Interviewer: The target is an SH3b domain-containing protein from Fusobacterium: MKKILMFMMFLILSLTSLAERFVVSSKDGYANLRKEATTNSKVIMKVDNSTQITLLFKNGDWYYVEIFKNNPLLYAEGYIHKSQLELHPETYVVFSKDGYANLRRGTTINSEILDVLDNGEYVTKLDEVGEWYRVEYAAFDGGYIHKSQLKKYTK

The starting antibody Fv, with each chain numbered sequentially, is: VH: QVQLVQSGGEVKKPGASVKVSCKASGYNLRDLDLSWVRQAPGQGLEWMGWIKGGRRRPNYEQKFQGRVTMTTDTSTGTAYMELRSLTSDDTAVYYCARTRGFYSGGHYAYMILVWGQGTTVTVSS VL: DIQLTQSPDSLAVSLGERATINCKSSQSLFHSNLGINSLAWYQQKPGQPPKLLIYWASNRRSGVPDRFSGSGSGTDFTLTISSLQAEDVAVYYCQQGLTDILTFGGGTKVDIK

Backbone model:
Amino acid sequence: MKKILMFMMFLILSLTSLAERFVVSSKDGYANLRKEATTNSKVIMKVDNSTQITLLFKNGDWYYVEIFKNNPLLYAEGYIHKSQLELHPETYVVFSKDGYANLRRGTTINSEILDVLDNGEYVTKLDEVGEWYRVEYAAFDGGYIHKSQLKKYTK
Amino acid sequence: QVQLVQSGGEVKKPGASVKVSCKASGYNLRDLDLSWVRQAPGQGLEWMGWIKGGRRRPNYEQKFQGRVTMTTDTSTGTAYMELRSLTSDDTAVYYCARTRGFYSGGHYAYMILVWGQGTTVTVSS
Amino acid sequence: DIQLTQSPDSLAVSLGERATINCKSSQSLFHSNLGINSLAWYQQKPGQPPKLLIYWASNRRSGVPDRFSGSGSGTDFTLTISSLQAEDVAVYYCQQGLTDILTFGGGTKVDIK
């Protein structure tokens, strides 16, 4: 009974969290972040290709998203049309013979453990530092996981 | 628009517990970091702790360690704060608050973007 | 813990005049990797939850009037209301978010003179 309940909860979480990670991908080299869910709406800013976004909710073909824009570092929210987004290509899954991976503050085994991620959980690889991946686990919250504890997600 | 809708006000006796709910409609709770902040009558804001993204362990302010439990229910999109062993000093408005920031180099740049409407808890004998 | 000290505790300012609120931190709030200061300002009107005005010391939140501005770095920060309006009567709080323990200043009450 306990194992069956755990399996059902794991399956639900895996399906919902992976499908919602996106980056900007447009033939124009950028996407317009807009105040409203229409092409007639004011453009708050242009968001360059490869910018990571967090999907907050969908309104038809318009995704309401959250962005930390670089150079300068700014916080923004708004609508982007889904045609200017693609699923993040650097999705990885926790895959460790211990059954889990430690999410750490730094790139050593002595670094503070920020959280523990179970096998089957998904992260987005942002960077590689030696034997460590810098990852985003929840939107704009992350750390380092030893790359031996992750494998690239393949559909 | 992100909106945080809290449960209604409560009157409690000393020694009881209170559990306040906070619903984040339309959001994947995994993508929400929530602080709980209280404000006693006529006083300033007091941060109680936070819980990050559905699966992460809560981080409590030392004053509340052992008396507070912060949890999330990802299936309903609802976060909870339970405060136990109430005294009259716990009479306050309790807020859930969406906390966001950028993490880099072991440090945070956290701010509070959205506040719930507040839940008044009155502790009286 | 990082402590924040606001001054003054209260001030009264004539309509249309400048209001200045200070926040001093016990430690630097500069995030060297990000190049920002992890300091925010909130406005709280009576009976309402706080509302974010300024984030990362100087960035105005969308929808906040231009008369609100934030400045400072390191340990010393200022919120300025360039031309006080009647609707600006409130308590203002600073908040640091550099560490995983968030702290608030004690608040500054702003009234009309």
């Amino acid at each position: 009974m306990k194992k069956i309940l755990m399996f059902m909860m794991f399956l639900i979480l895996s399906l919902t969290s992976l499908a919602e990670r996106f980056v900007v991908s447009s033939k124009d080299g950028y996407a317009n972040l807009r105040k409203e869910a229409t092409t007639n709406s004011k453009v708050i800013m242009k968001v360059d290709n490869s910018t990571q976004i967090t999907l907050l909710f969908k309104n038809g073909d318009w995704y309401y998203v959250e962005i930390f824009k670089n150079n300068p570092l700014l916080y923004a929210e708004g609508y982007i049309h889904k045609s200017q987004l693609e699923l993040h290509p650097e999705t990885y899954v926790v895959f460790s013979k211990d059954g889990y991976a430690n999410l750490r503050r730094g790139t050593t085994i002595n670094s503070e453990i920020l959280d523990v991620l179970d096998n089957g959980e998904y992260v987005t690889k942002l960077d590689e530092v030696g034997e460590w991946y810098r990852v985003e686990y929840a939107a704009f919250d992350g750390g380092y996981i030893h790359k031996s504890q992750l494998k690239k997600y393949t559909k | 628009q992100v909106q945080l809708v809290q449960s209604g006000g409560e009157v409690k006796k000393p020694g009881a517990s209170v559990k306040v709910s906070c619903k984040a409609s339309g959001y994947n709770l995994r993508d929400l970091d929530l602080s709980w902040v209280r404000q006693a009558p006529g006083q300033g804001l007091e941060w109680m702790g936070w819980i990050k993204g559905g699966r992460r362990r809560p981080n409590y302010e030392q004053k509340f360690q052992g008396r507070v439990t912060m949890t999330t229910d990802t299936s309903t999109g609802t976060a909870y704060m339970e405060l136990r062993s109430l005294t009259s000093d716990d009479t306050a408005v309790y807020y859930c608050a969406r906390t966001r920031g950028f993490y880099s180099g072991g440090h945070y740049a956290y701010m509070i973007l959205v506040w719930g409407q507040g839940t008044t808890v009155t502790v009286s004998s | 813990d990082i402590q924040l000290t606001q001054s003054p505790d209260s001030l009264a300012v004539s309509l249309g005049e400048r209001a200045t609120i200070n926040c001093k931190s016990s430690q630097s709030l500069f995030h060297s990797n990000l190049g920002i200061n992890s300091l925010a300002w909130y406005q709280q009107k009576p009976g309402q939850p706080p509302k974010l005005l300024i984030y990362w010391a100087s960035n105005r939140r969308s929808g906040v009037p231009d008369r609100f501005s934030g400045s400072g770095s390191g340990t010393d920060f200022t919120l300025t209301i360039s031309s006080l309006q009647a609707e600006d009567v409130a308590v203002y709080y600073c908040q640091q978010g550099l560490t995983d323990i968030l702290t608030f200043g004690g608040g500054t009450k702003v009234d009309i003179k």

Every structure and binding effect discussed here is computed rather than measured.

Is VH G101P with VL Y55R likely to strengthen binding?

Designer: No, it probably weakens it. In CDR-H3, VH Pro101 reaches target Ala139. In the framework, VL Arg55 still lies against target Tyr75 and adds a salt bridge to target Glu77. But the antibody shifts, separating VH Arg98 from target Glu66 and VH Met111 from target Tyr75. Those losses may outweigh the gains.

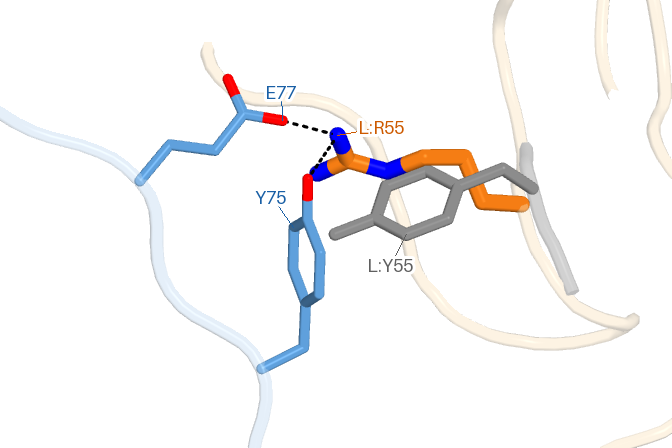
VL Y55R near target Tyr75 and Glu77, with the old binder overlaid on the new pose, the old side chain gray, the new one orange and target residues blue. In every panel, a dashed line is a polar contact in that particular model; the description keeps to bonds found in a majority of the models.

Interviewer: After VH G26K, does the antibody attach better than before?

Designer: No, the prediction is about as before. The CDR-H1 glycine only grazes target Leu56 and Phe57. Lysine is long enough to rest against that phenylalanine, but this alone brings no clear benefit.

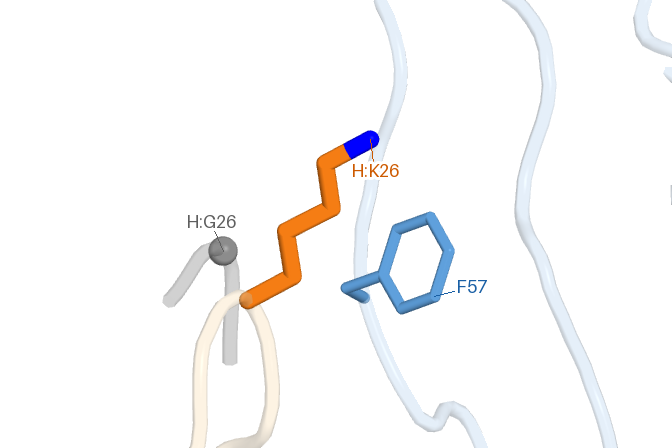
VH G26K beside target Phe57.

Interviewer: What is the verdict on VH Y103Q/Y108N?

Designer: Neutral, as modelled. In CDR-H3, VH residue 103 just skims target Phe140 either way, and VH residue 108 has no lasting contact. The pose moves, and VH Arg30 pairs with target Asp115 while VH Arg55 releases target Asp118, perhaps an even trade.

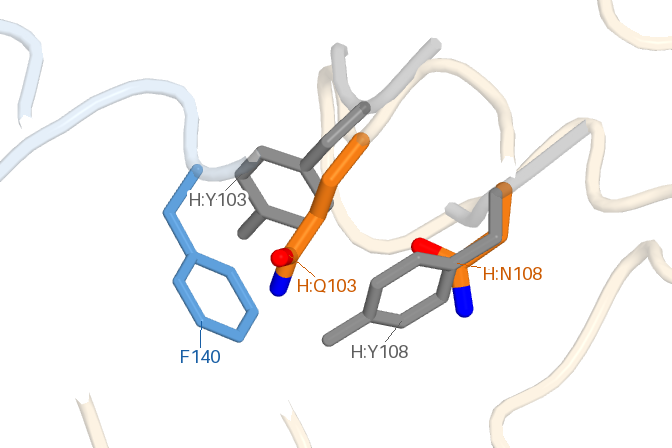
VH Y103Q/Y108N with target Phe140, the old binder overlaid on the new pose.

Interviewer: Is VH G26K/N28H/D31I likely to hurt the interaction?

Designer: No, it is expected to help, and this candidate becomes the parent sequence. All three sit in CDR-H1. VH Lys26 meets target Phe57, and VH His28 settles against target Leu18, where asparagine hardly engages the target. Replacing VH Asp31 sacrifices a salt bridge to target Arg21 and a hydrogen bond to the target Ala139 backbone, but isoleucine fits against target Ala19 and Leu56. Nonpolar contact seems to suit this patch, though this candidate cannot apportion the credit.

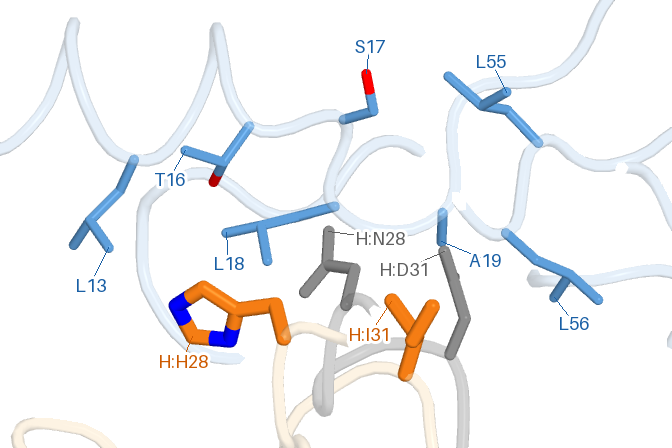
VH N28H/D31I with target Leu18, Ala19, Leu56 and their neighbors.

Interviewer: If VH R30K is the only difference from the parent sequence, does binding remain the same?

Designer: Yes, it is predicted to stay about level. Lysine preserves this CDR-H1 position's salt bridge to target Asp118, while its packing moves to target Leu18. The chemistry changes little, and the parent sequence keeps arginine.

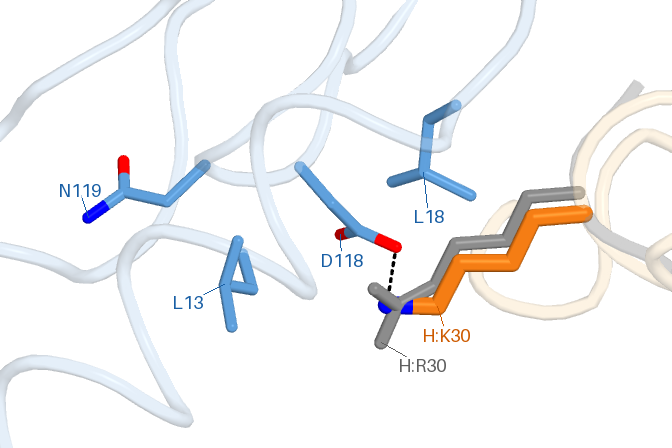
VH R30K near target Leu18 and Asp118.

Interviewer: Does VH Y27V/G54A improve binding, or is it a liability?

Designer: Neither, the computed effect is neutral. In CDR-H1, VH Val27 covers target Leu56 and Phe57 as tyrosine does, suggesting that a smaller hydrophobic group suffices in this pose. VH residue 54, in CDR-H2, stays at the fringe of the interface.

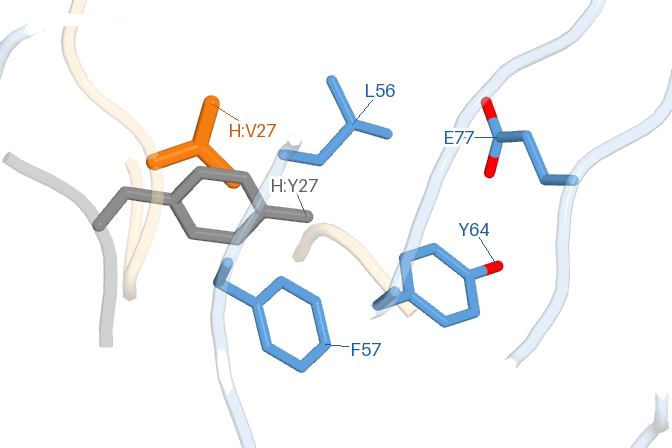
VH Y27V with target Leu56, Phe57, Tyr64 and Glu77.

Interviewer: Is VH R57L/M111Y likely to strengthen binding?

Designer: No, it is predicted to weaken it greatly. VH Leu57 gives CDR-H2 a contact with target Leu114, but in CDR-H3, VH Tyr111 loses methionine's close fit against target Tyr75. VL Tyr55 also lets go of that residue, and VL Trp56 loses target Leu74. The bulkier, more polar ring may disturb this shared patch, although neither substitution is isolated.

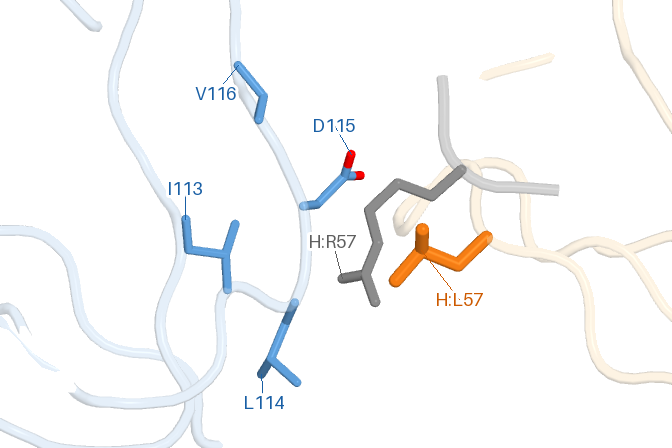
VH R57L beside target Ile113, Leu114, Asp115 and Val116.

Interviewer: After VH I31D/R100L/G101I, does the antibody attach better?

Designer: No, far less well in the prediction. VH Asp31 gives up isoleucine's packing against target Ala19 and Leu56. In CDR-H3, VH Leu100 still touches target Phe68 and Tyr75 but cannot replace arginine's salt bridge to target Glu66, and VH Ile101 finds little to hold. The pose shifts, and VH Arg98 loses its bonds to target Tyr75 and Glu77. Lost packing and lost charge pairing plausibly both contribute.

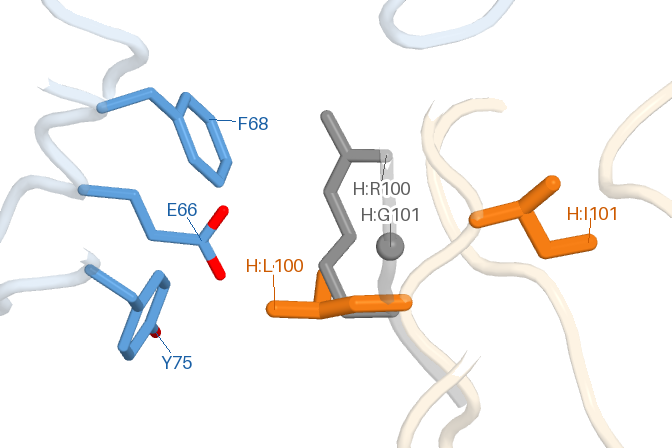
VH R100L/G101I with target Glu66, Phe68 and Tyr75, the old binder overlaid on the new pose.

Interviewer: What is the verdict on VL N59F?

Designer: Detrimental, as modelled. The CDR-L2 asparagine only brushes target Leu73 and Leu74, whereas phenylalanine presses against the former. Elsewhere, VH Arg98 loses its hydrogen bond to target Tyr75. That may matter, but the contacts do not clearly explain the decline.

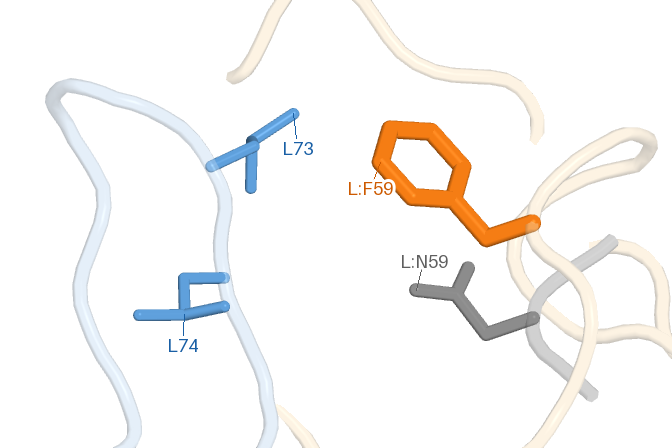
VL N59F beside target Leu73 and Leu74.

Interviewer: Is VH R55P likely to hurt the interaction?

Designer: No, it is expected to stay about the same. The CDR-H2 arginine pairs with target Asp115 and leans on target Tyr137, while proline meets target Leu114 and Phe140 instead. VH Arg30 takes over the salt bridge, which may compensate. The substitution is not kept.

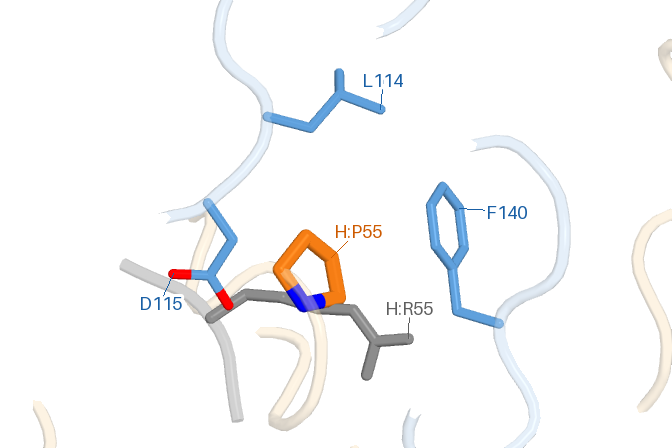
VH R55P with target Leu114, Asp115 and Phe140, the old binder overlaid on the new pose.

Interviewer: With VH I31D as the only difference, does binding remain the same?

Designer: No, predicted binding decreases. Aspartate loses the snug contact with target Ala19 and Leu56 without recovering its original salt bridge, and VH Arg100 comes away from target Tyr75. This reversal isolates VH position 31 and supports isoleucine as a contributor to the earlier gain, probably because a carboxylate is a poor partner for those nonpolar side chains.

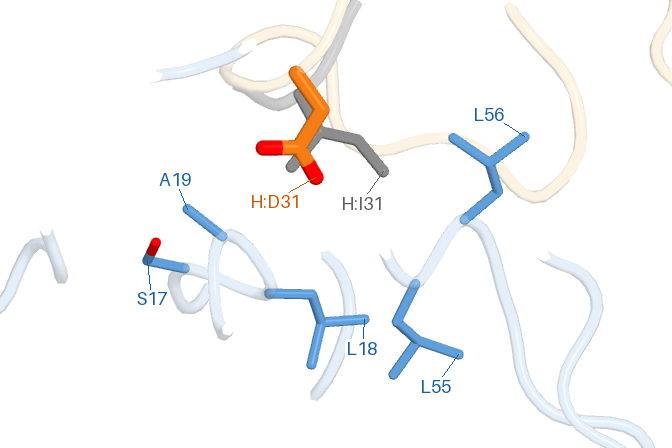
VH I31D near target Leu18, Ala19 and Leu56.

Interviewer: Does VL L34E improve binding, or is it a liability?

Designer: It improves computed binding and joins the parent sequence. This CDR-L1 leucine sits against target Leu73, and glutamate largely withdraws. VH Phe102 now contacts that target leucine, VL Asn59 hydrogen-bonds to its backbone, and VL Tyr55 reaches target Leu74, although VH Arg100 loses target Phe68. With no new salt bridge, the benefit looks indirect, perhaps from letting neighbors settle.

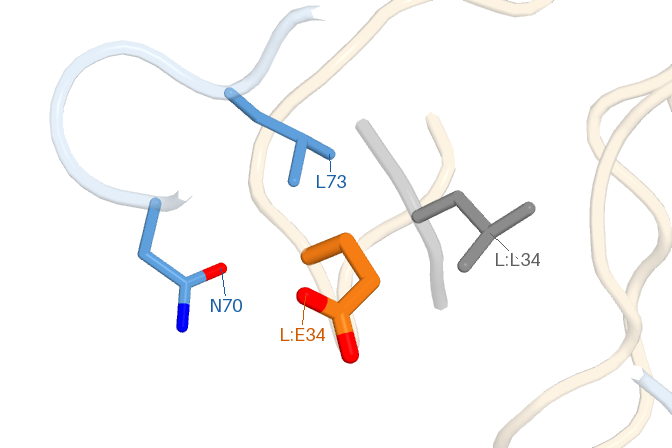
VL L34E beside target Asn70 and Leu73.

Interviewer: Is VH R98H/F102A likely to strengthen binding?

Designer: No, the prediction is weaker binding. VH Arg98 bridges to target Glu66 and Glu77 and hydrogen-bonds to target Tyr75, while the shorter, mostly uncharged histidine holds nothing steadily. VH Ala102 retains target Phe68 but lacks phenylalanine's reach to target Leu73. Hydrogen bonds elsewhere vanish too, and either CDR-H3 substitution could be responsible.

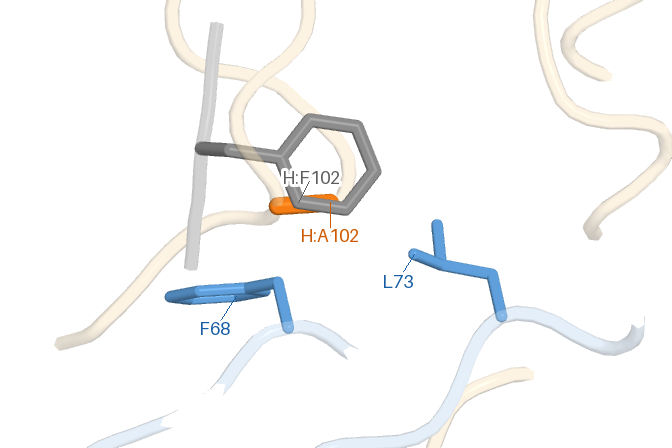
VH F102A with target Phe68 and Leu73, the old binder overlaid on the new pose.

Interviewer: After VH R30S/M111F, does the antibody attach better?

Designer: No, it is expected to attach less well. VH Ser30 loses arginine's contact with target Leu18. VH Phe111 stays against target Tyr75, but VL Tyr55 slips off target Leu74 and VH Tyr27 loses a hydrogen bond to target Glu77. Both candidates with a ring at VH position 111 fare worse, hinting that flexible methionine fits better, though each carries another substitution.

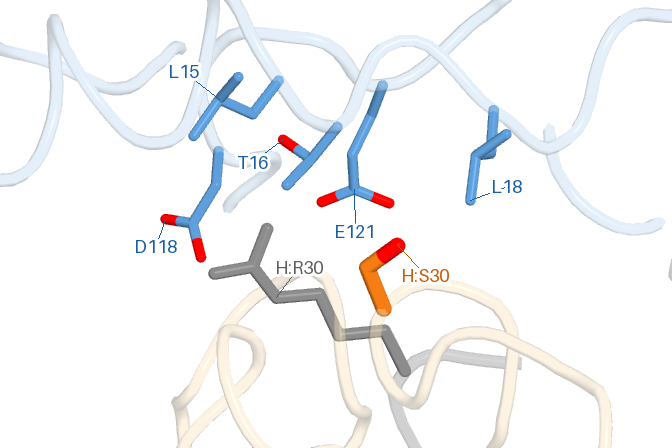
VH R30S near target Thr16, Leu18 and Asp118.

Interviewer: What is the verdict on VH Y103D/L113A?

Designer: Detrimental, by prediction. In the parent sequence, VH Tyr103 now rests on target Phe140 and Gly142. Aspartate loses that packing and a backbone hydrogen bond to target Ala139, and puts negative charge beside target Asp141, where repulsion is plausible. VH Ala113, also in CDR-H3, still touches target Tyr75. The pose moves as well, so the cause is uncertain.

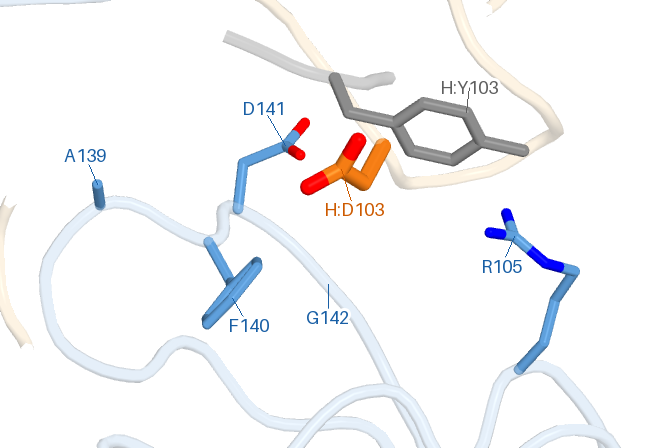
VH Y103D near target Ala139, Phe140, Asp141 and Gly142.

Interviewer: Is VH R30E/D33N likely to hurt the interaction?

Designer: No, it is predicted to help, and both CDR-H1 substitutions are kept. VH Glu30 leaves target Leu18 and makes only glancing contacts. VH Asn33 lies against target Phe140, whereas aspartate has no stable partner. In the shifted pose, VH Lys52 also meets that ring and pairs with target Asp141, while VH Tyr103 leaves the ring. Removing the charge at VH position 33 may ease the approach to this acidic loop, but the two effects cannot be separated.

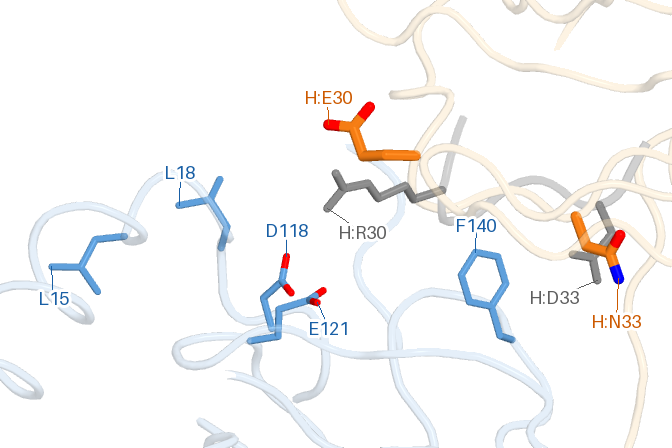
VH R30E/D33N with target Leu18, Asp118, Glu121 and Phe140.

Interviewer: Which candidate is best overall?

Designer: That one, with predicted binding far better than the starting antibody's. It carries VH G26K/N28H/R30E/D31I/D33N and VL L34E: VH: QVQLVQSGGEVKKPGASVKVSCKASKYHLEILNLSWVRQAPGQGLEWMGWIKGGRRRPNYEQKFQGRVTMTTDTSTGTAYMELRSLTSDDTAVYYCARTRGFYSGGHYAYMILVWGQGTTVTVSS VL: DIQLTQSPDSLAVSLGERATINCKSSQSLFHSNEGINSLAWYQQKPGQPPKLLIYWASNRRSGVPDRFSGSGSGTDFTLTISSLQAEDVAVYYCQQGLTDILTFGGGTKVDIK

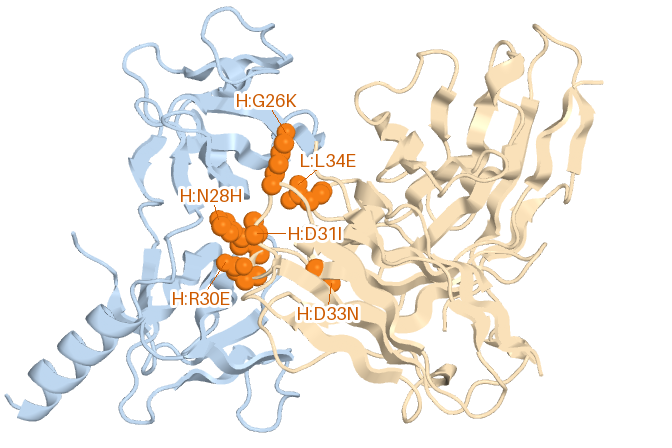
The whole final complex, with the target pale blue, the binder pale orange and side chains that differ from the start as orange spheres.

Interviewer: What does this target want from a binder?

Designer: The predictions favor hydrophobic cover on two patches. Around target Leu56 and Phe57, that comes from VH Ile31, Tyr27 and the long side chain of VH Lys26, with the clearest evidence for isoleucine. Across target Phe68, Leu73, Leu74 and Tyr75, it comes from VH Phe102, Met111 and Leu113 and the rings of VL Tyr55 and Trp56.

They also favor positive charge facing the target's acids: VH Arg98 and Arg100 at target Glu66, the former also at target Glu77, and VH Lys52 at target Asp141, with neutral VH Asn33 against neighboring target Phe140. VH Arg55 pairs with target Asp115 and Glu121, though proline is tolerated there in an earlier parent sequence.

They disfavor aspartate at VH position 31, and extra hydrophobicity is no general remedy, since glutamate beats leucine at VL position 34 and asparagine beats phenylalanine at VL position 59. More tentatively, because the substitutions come in combinations, they argue against rings at VH position 111, an acid at VH position 103, and removing the CDR-H3 arginines.